Fitting a helical minibinder to a Flavobacterium IPExxxVDY family protein

The chemical problem on this IPExxxVDY family protein from Flavobacterium was to cover a mixed surface, where leucine, methionine and phenylalanine side chains lay among arginines, lysine and aspartate. A 67-residue minibinder faced it with its first and third helices. All structures and outcomes below were predicted by models, and none was checked by experiment.

Target sequence: MKNLFRQKRTTVNTIELIDYPSNSLGFHLGQYLFKKGFNPCTILEKEDIYRLLITKDTSVKEQFGMYFYLFGNGDASFDTLSEMLVGLLAYPFDIKHFCNQYKAGKNALRFYDLDHYKMLHLPLDRIKDTFLIR

Starting binder: SSEEILELLIQLARAMNRYLDTSDPREREAIREEIEDLIAEIEQRPDQIDESDWYLVEFFRSYLLEA

The predicted pose of the binder on its target:
Amino acid sequence: MKNLFRQKRTTVNTIELIDYPSNSLGFHLGQYLFKKGFNPCTILEKEDIYRLLITKDTSVKEQFGMYFYLFGNGDASFDTLSEMLVGLLAYPFDIKHFCNQYKAGKNALRFYDLDHYKMLHLPLDRIKDTFLIR
Amino acid sequence: SSEEILELLIQLARAMNRYLDTSDPREREAIREEIEDLIAEIEQRPDQIDESDWYLVEFFRSYLLEA
């Protein structure tokens, strides 16, 4: 197998997402994308899925905490490590929060590398329960 | 009943994690059989399964087809 430098990119139709079941990941993603600005065809960004699964709000601190969560879950990518470093520099007095996020991600079942397109019809709360995302 | 189904779904997620982490064909086939057995156990409880749980069963099944 050749070395893969490209990430697989999947596009989603934002209008179709709002027709998904109201409890689904896809519906919540559609609402989030509409709030960011309408784009009828956009790349499915894994970070948007992680935000919906992991964060409590849209604050910058929660966004950085998400990367500590992902690192605990097994995502040791350069992007994740880079964002963790930036978070420590931006929020040096919140290291306990970031450590707690790491521990939570480590205790969750591995989900960071699943096929997120296939997850869109799944109920958001049921995904969290099944993968122990707390 | 909902708690029993959730416990089976958690076991299914654990088995899928092991399946995705393993490259040995013999070990992968054993885990595939474990996943199929867990799905069959869920299917024996249709009165306890809501529509959303069937989406999760299909999600886990889809990884067996891709491996």

The first variant was D53→P in binder helix 3, where the aspartate had formed a salt bridge with target R126. It ranked far below the start, and no reliable binding pose emerged. Proline removes both the charge and a backbone hydrogen-bond donor, so it may have disturbed the helix as well as the ion pair.

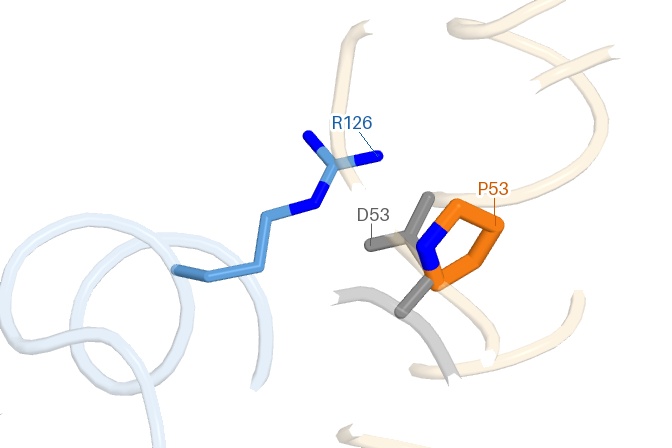
D53→P overlaid on the earlier pose by target R126, with the old side chain gray, the new one orange and target residues blue. Dashes in these pictures mark polar contacts in a single prediction; the discussion ignores those that don't recur across predictions.

I5→V/M16→A changed two residues in helix 1. I5 had only grazed target R126, while M16 had packed against target L114 and F131. The predicted effect was strongly negative. V5 still grazed R126, but A16 held no steady contact, and binder E66 lost its salt bridge to target K118. Lost nonpolar cover at 16 seemed the likelier cause, though the edits were not separated.

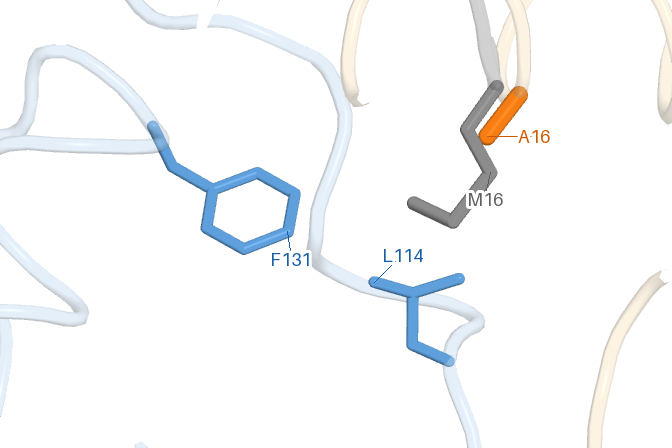
M16→A beside target L114 and F131.

R14→I/F60→Q replaced a helix 1 arginine resting on target L109 and a helix 3 ring lying against target T130 and F131. The calculation heavily disfavored it. It gave no trustworthy pose to inspect. Putting a polar amide in place of the ring was a plausible cost, but either edit could have contributed.

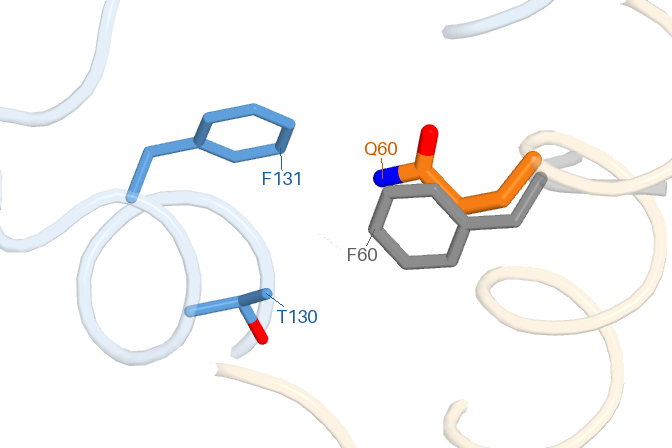
F60→Q superimposed on the earlier pose, with target T130 and F131.

I5→D/R14→F revisited the residues beside target R126 and L109, respectively. This variant underperformed in silico. D5 barely reached R126 and formed no salt bridge, while F14 packed on L109 as the arginine had, so the contacts did not explain the drop.

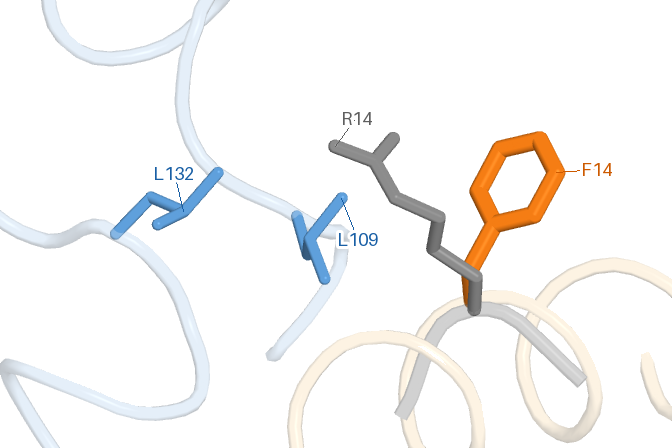
R14→F near target L109 and L132.

L56→M altered a helix 3 leucine that had packed on target L122 and R126. It came out ahead in the prediction and became the best design so far. M56 kept both partners and added target I127 and T130, although binder F59 lost touch with target L114. The longer, unbranched side chain probably reached further along the nonpolar surface.

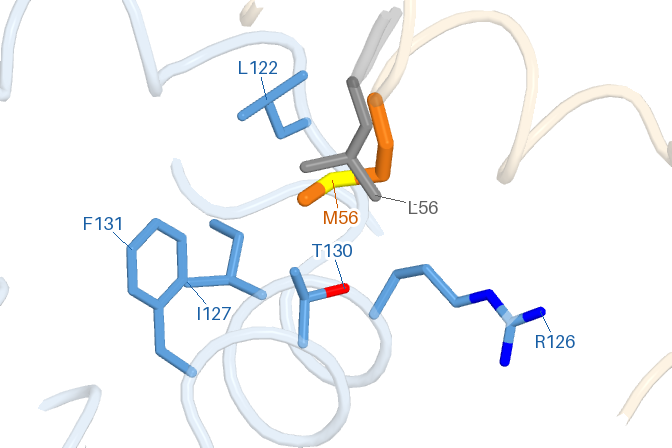
L56→M among target L122, R126, I127, T130 and F131.

L20→N/S52→A came next. L20 in helix 1 had brushed target L114, and S52 in helix 3 had sat against target P123. The pair ranked higher and was carried forward with M56. N20 lightly touched target R110 and L114, while A52 packed on P123 and R126. Binder D50 also gained a salt bridge to R126, and binder N17 a backbone hydrogen bond to R110. Alanine's preference for helices may have helped seat this end, but neither edit could be credited alone.

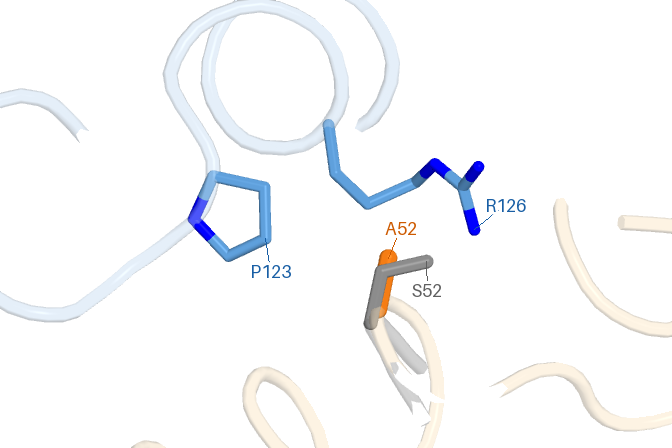
S52→A next to target P123 and R126.

A13→E changed the small helix 1 residue that had packed on target F131. The variant fell far behind the best design so far in the prediction. No dependable pose was found. A larger, charged side chain probably could not fit against the ring without crowding it or giving up its water.

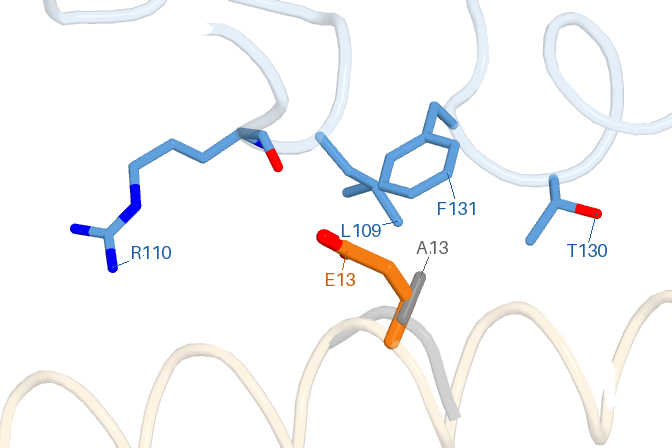
A13→E with target L109, R110, T130 and F131.

F60→Y added a hydroxyl to the ring contacting target T130 and F131. It underperformed by a wide margin in silico. Y60 only skimmed those residues, and binder M56 lost target I127. That suggested a snug site with little tolerance for extra length or polarity.

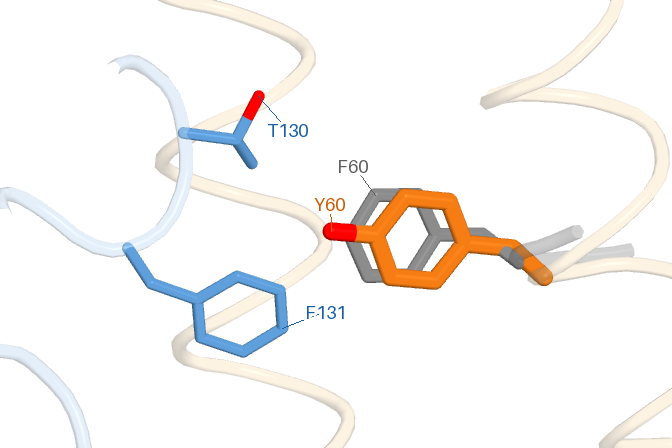
F60→Y against target T130 and F131.

F59→I edited the neighboring helix 3 ring, which had covered target K118, M119 and L122. It ranked much lower, and the model could not place the binder with confidence. Isoleucine is also hydrophobic, but its shorter, branched shape probably could not span the same patch.

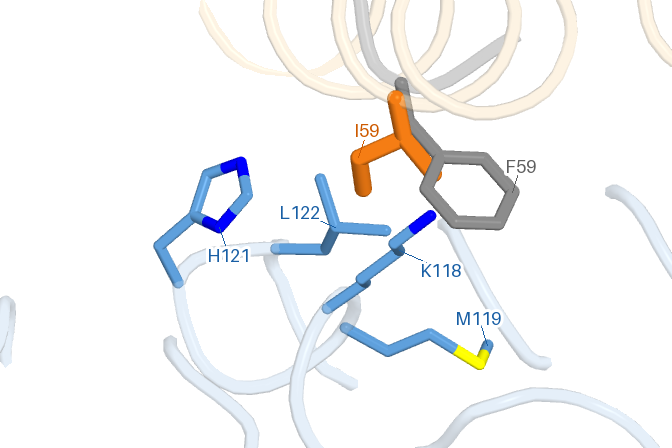
F59→I laid over the earlier pose, with target K118, M119, H121 and L122.

S1→K/M16→D combined an edit at the binder's N terminus, which had grazed target R126, with another replacement of the methionine on target L114 and F131. The predicted effect was negative. K1 made no lasting contact, and D16 only brushed L114. As with alanine, the packing at 16 was lost, which again pointed to a long nonpolar side chain without isolating its role.

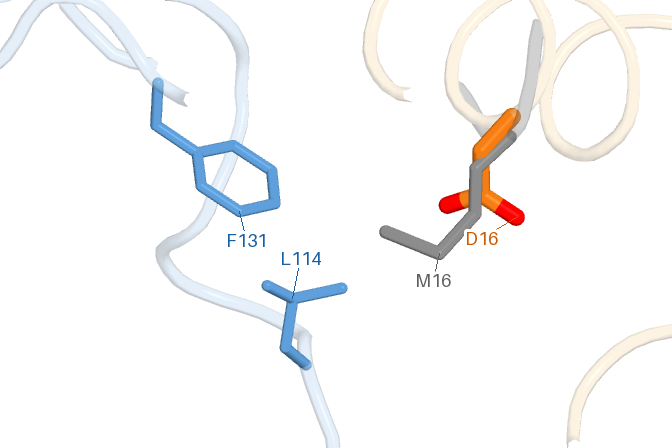
M16→D facing target L114 and F131.

D50→Q/A52→H replaced the loop aspartate paired with target R126 and the alanine on target P123 and R126. It was disfavored by the calculation. Q50 had no steady partner, and although H52 kept alanine's contacts, binder Y55 came off P123. The missing salt bridge, the added bulk or both could have been responsible.

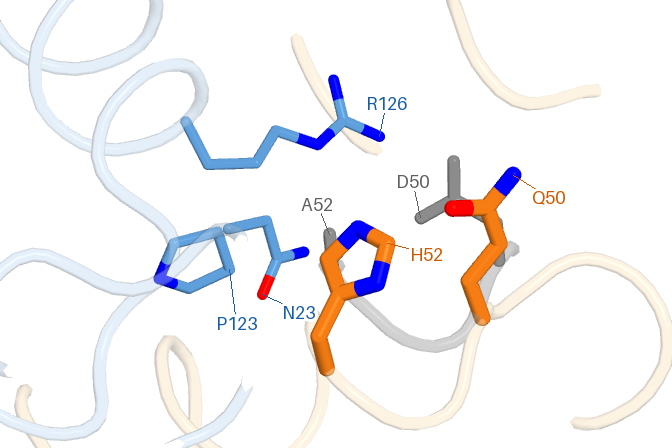
D50→Q and A52→H near target N23, P123 and R126.

F59→W returned to the ring over target K118, M119 and L122. It outperformed the best design so far in silico and took its place. W59 gave up K118, kept M119 and L122, and reached target L114 and F131, while binder Y55 regained target H121. The broad indole apparently tied together more of the hydrophobic patch, consistent with isoleucine having been too small.

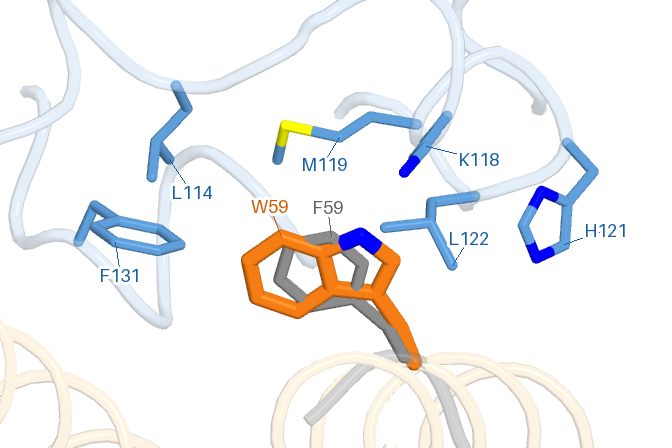
F59→W amid target L114, K118, M119, H121, L122 and F131.

I10→N changed a helix 1 residue that had packed on target T130 and L132. The ranking was essentially unchanged, and isoleucine stayed. N10 still met L132 and hydrogen-bonded to the target backbone at D129 and T130, so polar bonds may have offset the lost packing.

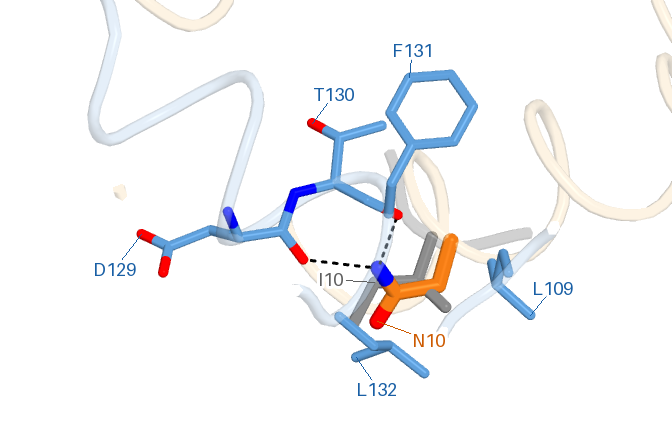
I10→N with target L109, D129, T130, F131 and L132.

L6→F enlarged the helix 1 residue resting on target D129. It came out behind in the prediction. F6 touched the same aspartate and gained no further partner, leaving no clear explanation in the contacts.

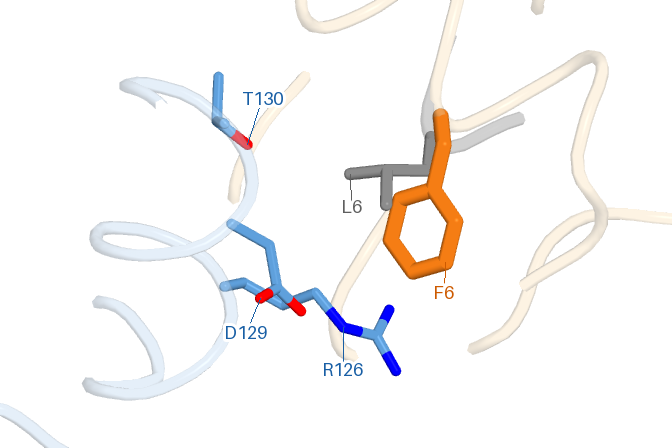
L6→F beside target R126, D129 and T130.

A52→R/F60→L altered the alanine on target P123 and R126 and the phenylalanine that by then packed only on target T130. The calculation strongly disfavored the pair. R52 kept its packing and formed a salt bridge with target D125, but sat close to the like-charged R126. L60 lost steady contact, binder D50 lost its bridge to R126, and binder Y55 left target H121. Repulsion and an underfilled site at 60 were both plausible causes.

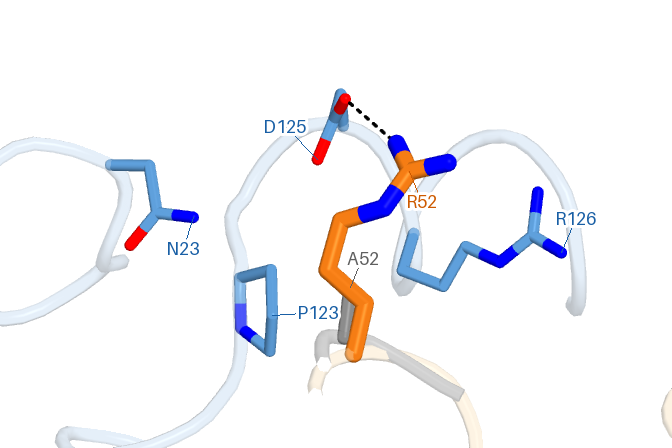
A52→R near target N23, P123, D125 and R126.

Y55→A removed a helix 3 ring that had lain on target H121 and P123. It came out about level in the prediction and was not kept. A55 only grazed target L122 and P123, which suggested that the tyrosine's contacts had added little overall.

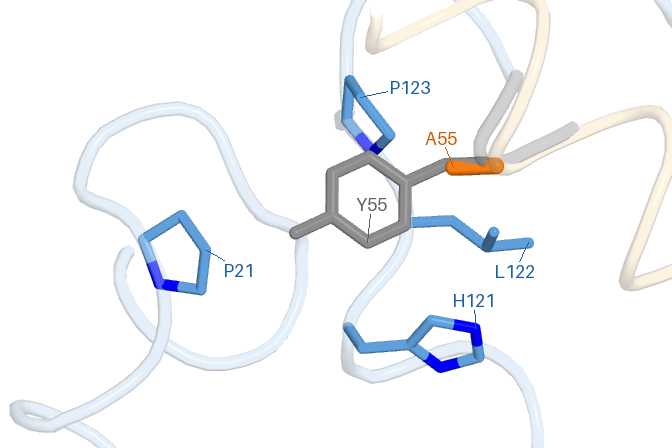
Y55→A with target P21, H121, L122 and P123.

E66→V replaced the glutamate near the end of helix 3 that had packed on target K118 and formed a salt bridge with it. The predicted effect was neutral, so glutamate remained. V66 hardly touched K118. An ion pair at the edge of an interface competes with water, which may be why this one was expendable.

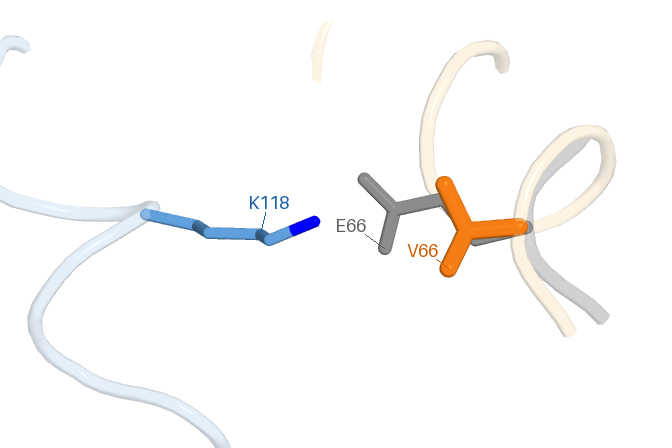
E66→V next to target K118.

The best design overall carried L20→N/S52→A/L56→M/F59→W. It ranked far higher than the start and had a confidently predicted interface.

Final binder: SSEEILELLIQLARAMNRYNDTSDPREREAIREEIEDLIAEIEQRPDQIDEADWYMVEWFRSYLLEA

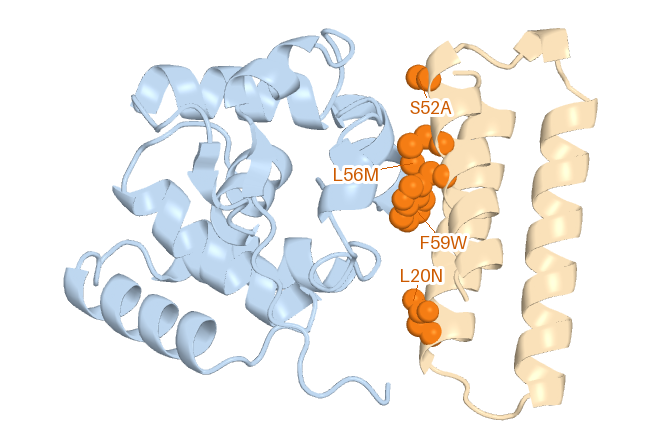
The final complex, with the target pale blue, the binder pale orange and the side chains changed from the start as orange spheres.

The predictions favored a closely fitted nonpolar center. Tryptophan at binder position 59 spanned target L114, M119, L122 and F131, methionine at 56 reached I127 and T130, and phenylalanine at 60 sat on T130. From helix 1, a small residue at 13 and probably a long nonpolar one at 16 suited target F131. Around that center, the favored design placed binder D50 and D53 against target R126 with a small A52 nearby, and binder N17 and D21 against target R110, though those last two were never edited.

Binder positions 10, 55 and 66 each tolerated the one replacement tried. The calculations argued against charge at 13, proline at 53, isoleucine at 59, tyrosine at 60 and phenylalanine at 6. On the weaker evidence of paired edits, they also argued against shortening 16, replacing the arginine at 14, removing the acid at 50, or putting bulk or positive charge at 52.